# Nanobody mutations against a phage SprT-like protein

The target is SprT-like, from an uncultured Caudovirales phage.

Target sequence: MNEEPQAESKEQPLTFKDFRPDSLVFMGRNISVSFIEEGPWGSNVYGDFYAKEQRIRVLEGLTPIEEMDTFLHEVIHMVMFYMHIMMGQVDEEMITHRLATGLSSVLVENPHVAEYIAVISTTSTTELTNE

Starting nanobody, numbered sequentially along the chain: QVQLVESGGGLVQAGGSLRLACIASGRTSSIRATAWFRQAPGKEREFVAAITGLLERTYYGESVKGRFTISRDNAKNTVYLQMNRLKPEDTAVYFCAALVNVGPEGTYFYDFEFWGQGTQVTVSS

Folding the sequences together gives this model.
């Protein structure tokens, strides 16, 4: 006689982690994205962008908002690198314009990244009220 | 706000193939995942397969892994279930389901929000 009629088919739920990008495309480049348990970094660093290997890494175990924040932080480093936004530029308007253009391009070229952001945003607002 | 209609069911001999379609209408851009379930008479519904939205990450129940393939046609708002090497034990009503709101603790496949009416698949010897 079966003991647990529904326990044997239990699946783990879908969470924001199931929508994490594995890659993204920017200016013709394929950038790998991974979520890792330990990085080679100090305690205050949660991710990196490494242009030579065309990769973004984000620390595993962060809250959804912290993970999104970290991921976007590394995307900004990627945009700054490829669009040649250099340290020492004094024209804040030019820096802002180039960042906005780069970030917009990331979202337009990578709808799955936009979906990941949307899932995290929706998860954060669900605790308020449902329709 | 999201409606799902299954099609493609029917009678097929063991070893044969069928392709089911789950056609979505309404606010389809809000769908984060689509899943297939099946239910034989007198049995509890069983998870078959699922696919996430634009990333198209796939998940399969153990009894169908390697035989069934879930895929998406974004242009037609349609999710397909390709069923190969069918067995009599695959006989069931197949339902598609959709998830729009991923909960703060996650959402189990059996808790998806929107469900179709189902389509009968019968596999004979």

All structures and outcomes here are computed predictions, with nothing measured in a laboratory.

## Trial 1

How would T52→I, R57→K and Y59→Q in CDR2, with Y110→E in CDR3, change the interaction?

Prediction: They would strengthen it, and all four are carried forward. I52 keeps threonine's contact with target F19 and adds target L14. This extra hydrophobic packing may outweigh the apparent costs: K57 loses a salt bridge to target D22, Q59 loses a hydrogen bond to target D18, and E110 sits near the like-charged target E11.

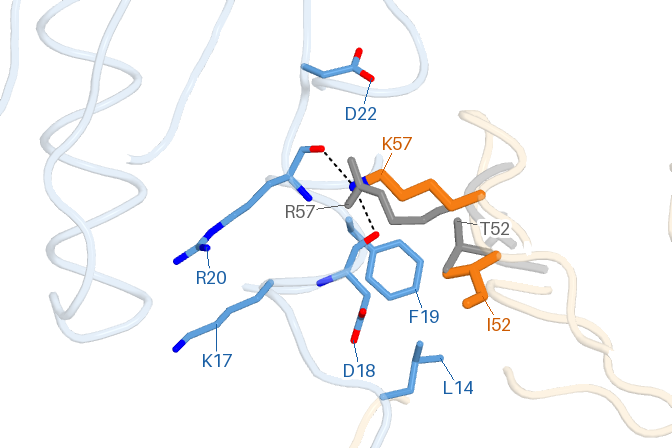
R57→K and T52→I, old side chains gray and new ones orange, with target L14, D18, F19 and D22 in blue. In every panel, a dashed line is a polar contact in that particular model; the description keeps to bonds found in a majority of the models.

## Trial 2

After I52→V and L54→H in CDR2, does binding go down or up?

Prediction: It stays about level, and neither mutation is kept. V52 still rests against target L14 and F19. H54 preserves leucine's contacts with target P111, H112 and E115, suggesting some tolerance at both positions.

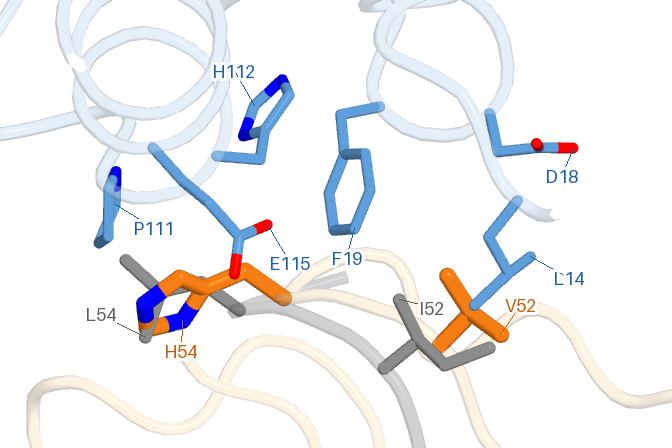
L54→H and I52→V with target L14, F19, P111, H112 and E115.

## Trial 3

Do A33→V (CDR1), L54→Y and L55→V (CDR2), and L99→Y (CDR3) weaken or strengthen binding?

Prediction: They weaken it greatly and are discarded. Binder L54 and L55 lay against target H112, while A33 and L99 grazed target L14. The variant cannot be placed reliably, so crowding by the tyrosines is only a guess.

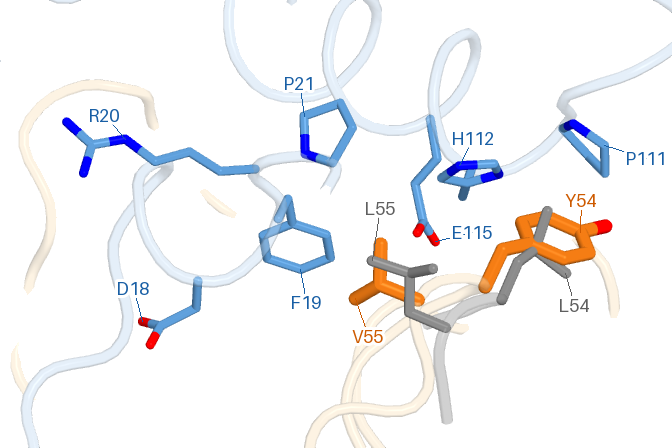
L54→Y and L55→V with target P111, H112 and E115.

## Trial 4

With K57→R and Q59→Y in CDR2, does the nanobody bind more poorly than the best design so far?

Prediction: No, binding is comparable, and these reversions are not kept. R57 hydrogen-bonds to the backbone of target D18 and R20, just as lysine does. Y59 gains a hydrogen bond to target D18 and contact with target Q6, without evident net benefit.

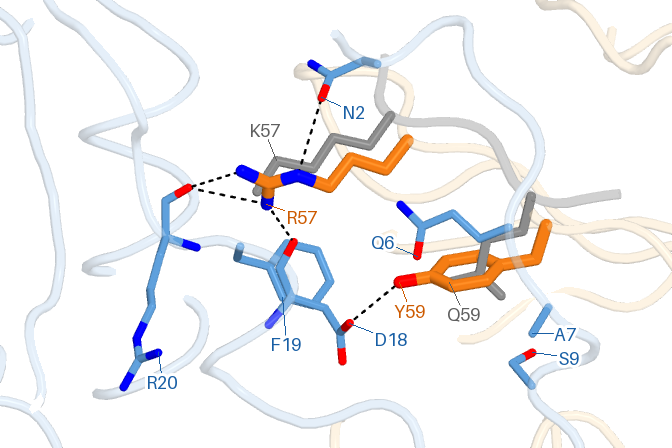
K57→R and Q59→Y with target Q6, D18 and R20.

## Trial 5

Do R32→A in CDR1 and T107→L in CDR3 enhance binding?

Prediction: No, they reduce it sharply and are dropped. R32 lay against target F19, E115 and V119, which alanine is probably too short to match. T107 formed a backbone-to-backbone hydrogen bond with target L14. No dependable bound structure emerges, and either mutation could be responsible.

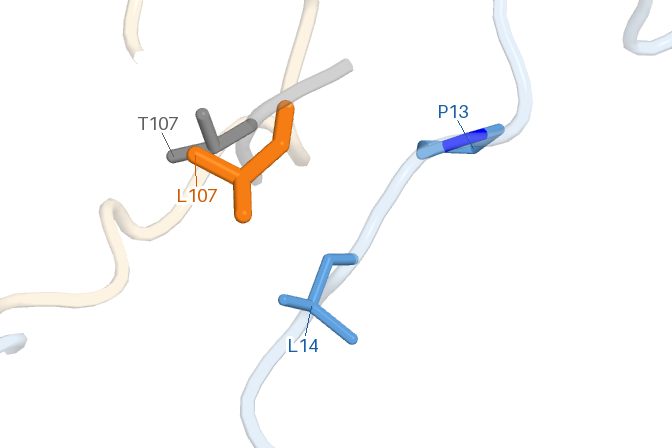
T107→L with target P13 and L14.

## Trial 6

How would Q59→R in CDR2 and G103→N in CDR3 change the interaction?

Prediction: They would strengthen it, and both are kept. Where Q59 only brushed target D18, R59 forms salt bridges with target E11 and D18 and hydrogen-bonds to the backbone of target Q12 and P13. Binder position 103 makes little contact before or after, so the long, positive arginine is the likelier cause.

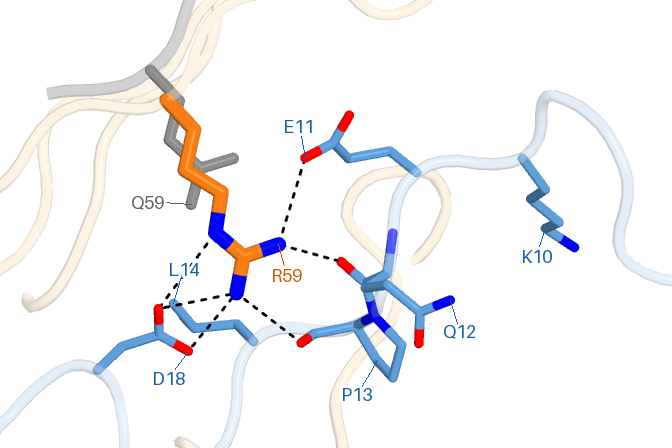
Q59→R with target E11, Q12, P13 and D18.

## Trial 7

After I52→V, G53→R and L54→R in CDR2, plus E110→W in CDR3, does binding fall or rise?

Prediction: It falls steeply, and none is kept. R54 gains a salt bridge to target E115 and W110 reaches target P5, but V52 loses target L14, R53 finds no stable partner, and the nanobody shifts. Two adjacent arginines may fit this loop poorly.

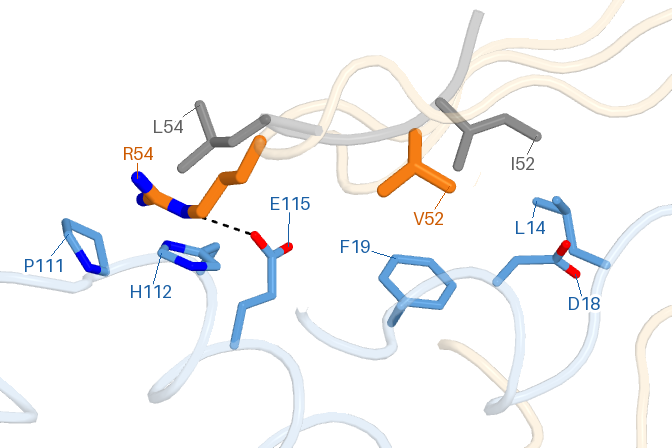
L54→R and I52→V with target L14, F19, H112 and E115.

## Trial 8

Do L55→I in CDR2 and F112→Y in CDR3 weaken or strengthen binding?

Prediction: They weaken it and are discarded. I55 keeps target H112 and adds target P21 and D22, while binder residue 112 skims target L14 either way. Losses elsewhere may matter more: binder R59 no longer pairs with target E11, and binder F109 leaves target L14.

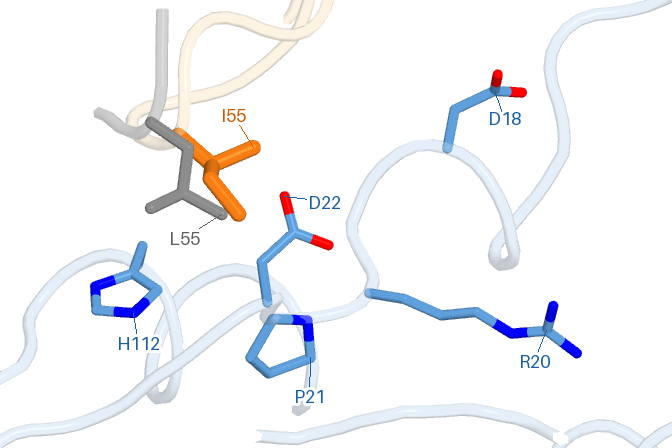
L55→I with target P21, D22 and H112.

## Trial 9

Is the variant with K57→E (CDR2) and V102→T (CDR3) a poorer binder than the best design so far?

Prediction: Yes, and it is set aside. E57 loses lysine's hydrogen bonds to the backbone of target D18 and R20; its negative side chain cannot donate them and probably suits this acidic stretch badly. The more polar T102 gains a hydrogen bond to target T122 but gives up packing against target F19.

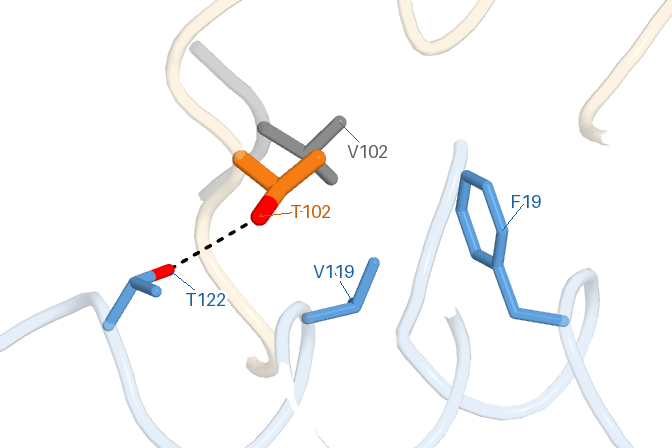
V102→T with target F19, V119 and T122.

## Trial 10

Do R32→K in CDR1 and G106→L in CDR3 enhance binding?

Prediction: No, they reduce it and are dropped. K32 contacts target F19 and V119 but lacks arginine's salt bridge to target E115, so charge alone may not suffice. L106 leans on target P13, which glycine only grazed, possibly at a cost in loop flexibility.

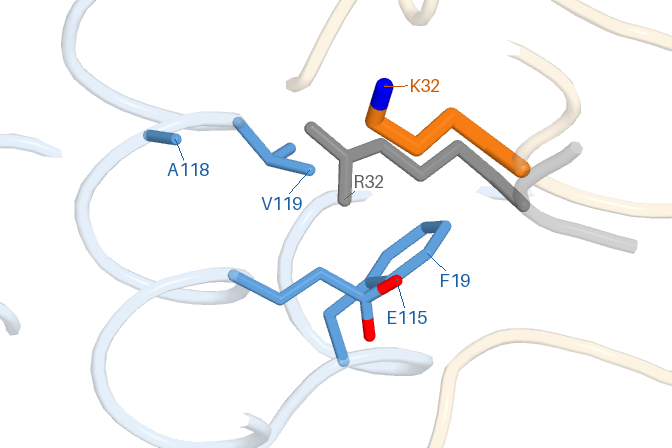
R32→K with target F19, E115 and V119.

## Trial 11

How would K57→R in CDR2 and L99→I in CDR3 change the interaction?

Prediction: They would strengthen it, and both are kept. R57 retains lysine's hydrogen bonds and adds a salt bridge to target D22. I99, like leucine, scarcely meets target L14, but binder V102 now reaches that residue and binder P104 reaches target I120. The same arginine brought neither bridge nor gain in trial 4, so its value may depend on its surroundings.

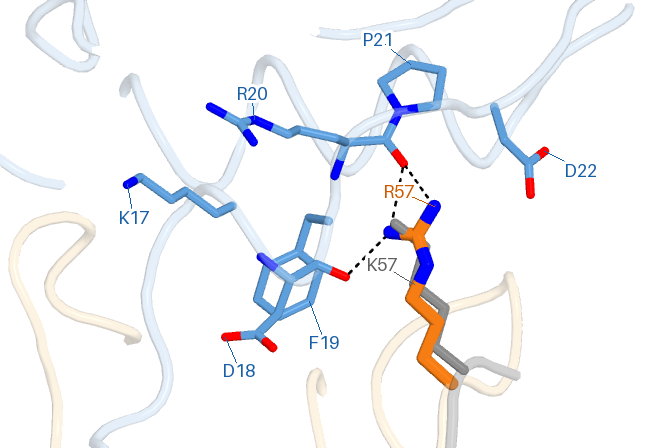
K57→R with target D18, R20 and D22.

## Trial 12

After R32→Y (CDR1), L54→G and R59→Y (CDR2), and Y108→L (CDR3), does binding go down or up?

Prediction: It goes far down, and none is kept. The arginines supplied salt bridges to target E115, E11 and D18, which tyrosines cannot form. L54 nestled against target P111 and H112, and Y108 against target P13. The variant's placement is too uncertain to apportion blame.

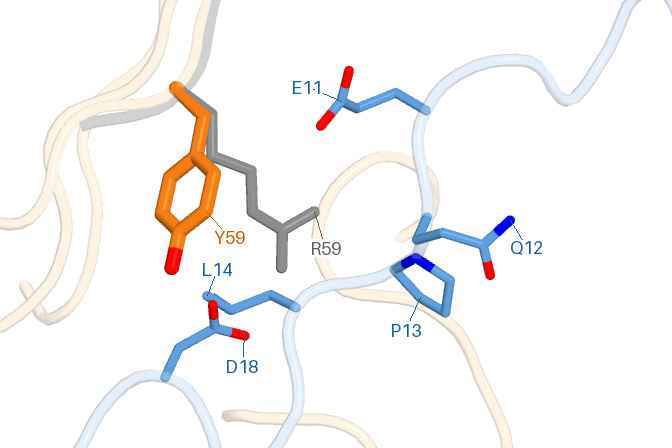
R59→Y, overlaid on the earlier design's pose, with target E11, Q12, P13 and D18.

## Trial 13

With R57→K and R59→Y in CDR2, is binding poorer than for the best design so far?

Prediction: Yes, so both arginines stay. K57 holds only the backbone of target R20, and Y59 engages only target D18. The lost salt bridges to target E11, D18 and D22 plausibly explain the decline.

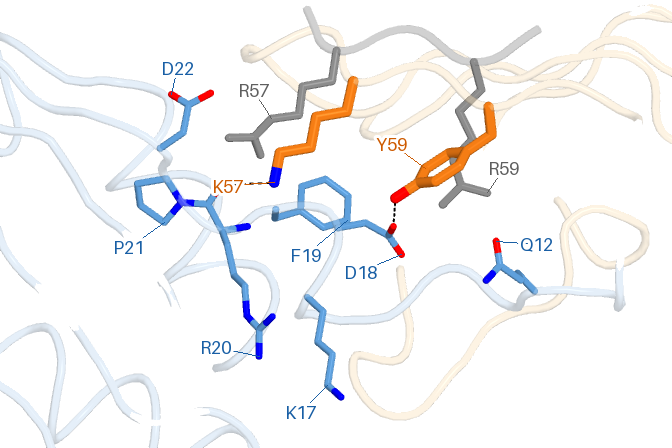
R57→K and R59→Y with target D18, R20 and D22.

## Trial 14

Do L55→F in CDR2 and T107→D in CDR3 weaken or strengthen binding?

Prediction: They weaken it greatly and are discarded. F55 keeps target H112 and adds target P21, but D107 loses the backbone hydrogen bond to target L14. The nanobody moves, and its R59 parts from target E11. Either the larger ring or the new charge could disturb the fit.

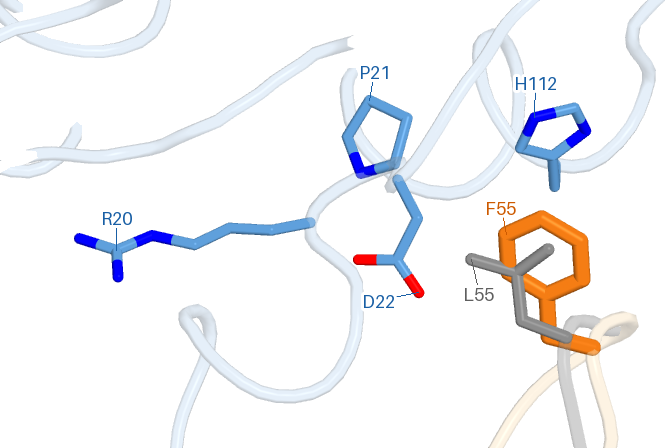
L55→F with target P21 and H112.

## Trial 15

Do P104→S and F109→W in CDR3 enhance binding?

Prediction: No, they reduce it sharply and are dropped. P104 sat against target P64, I120 and T123 and shared a backbone hydrogen bond with target F16; serine makes only glancing contacts. W109 loses phenylalanine's hold on target E11 and L14. Serine may be too polar and flexible, or tryptophan too bulky.

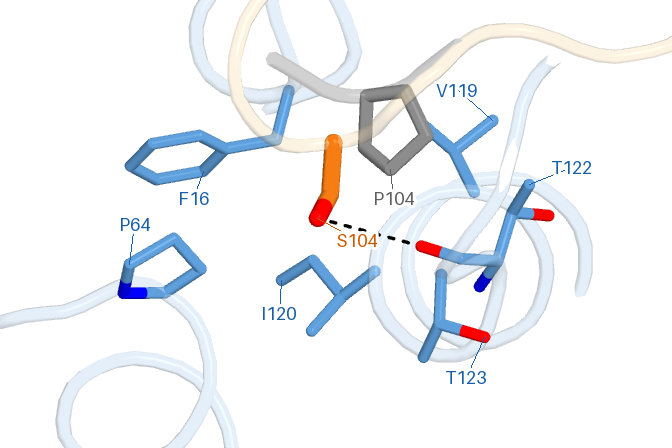
P104→S with target F16, P64, I120 and T123.

## The resulting design

The best design overall comes from trial 11 and is predicted to bind far better than the start. It carries T52→I, Y59→R, L99→I, G103→N and Y110→E, with R57 restored.

Final sequence: QVQLVESGGGLVQAGGSLRLACIASGRTSSIRATAWFRQAPGKEREFVAAIIGLLERTRYGESVKGRFTISRDNAKNTVYLQMNRLKPEDTAVYFCAAIVNVNPEGTYFEDFEFWGQGTQVTVSS

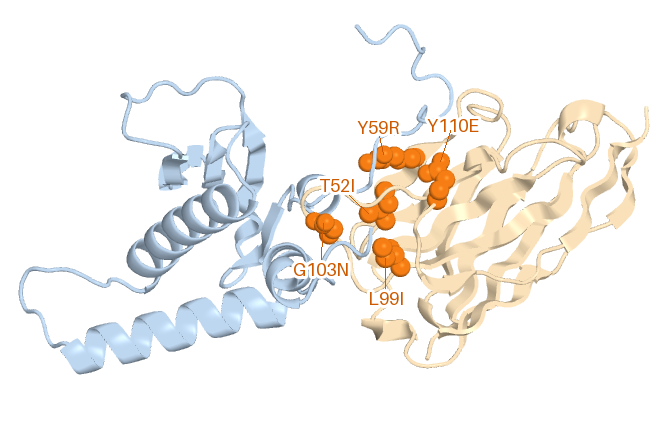
The final complex, target pale blue and binder pale orange, with side chains that differ from the start as orange spheres.

## What this target wants

The predictions favor arginines at binder positions 32, 57 and 59, facing target E115, D22 and the E11/D18 pair, respectively. They also favor hydrophobic side chains: binder I52 and V102 over target L14 and F19, F109 on target L14, and leucines 54 and 55 beside target H112, though histidine appears tolerated at 54. Binder P104 and T107 secure CDR3 through backbone hydrogen bonds.

They disfavor replacing those arginines, putting acids at 57 or 107, crowding CDR2, and disturbing P104 or F109. New contacts seem a poor trade when existing ones break, especially the bridge from binder R59 to target E11. Because every trial combines mutations, these single-position preferences remain inferences.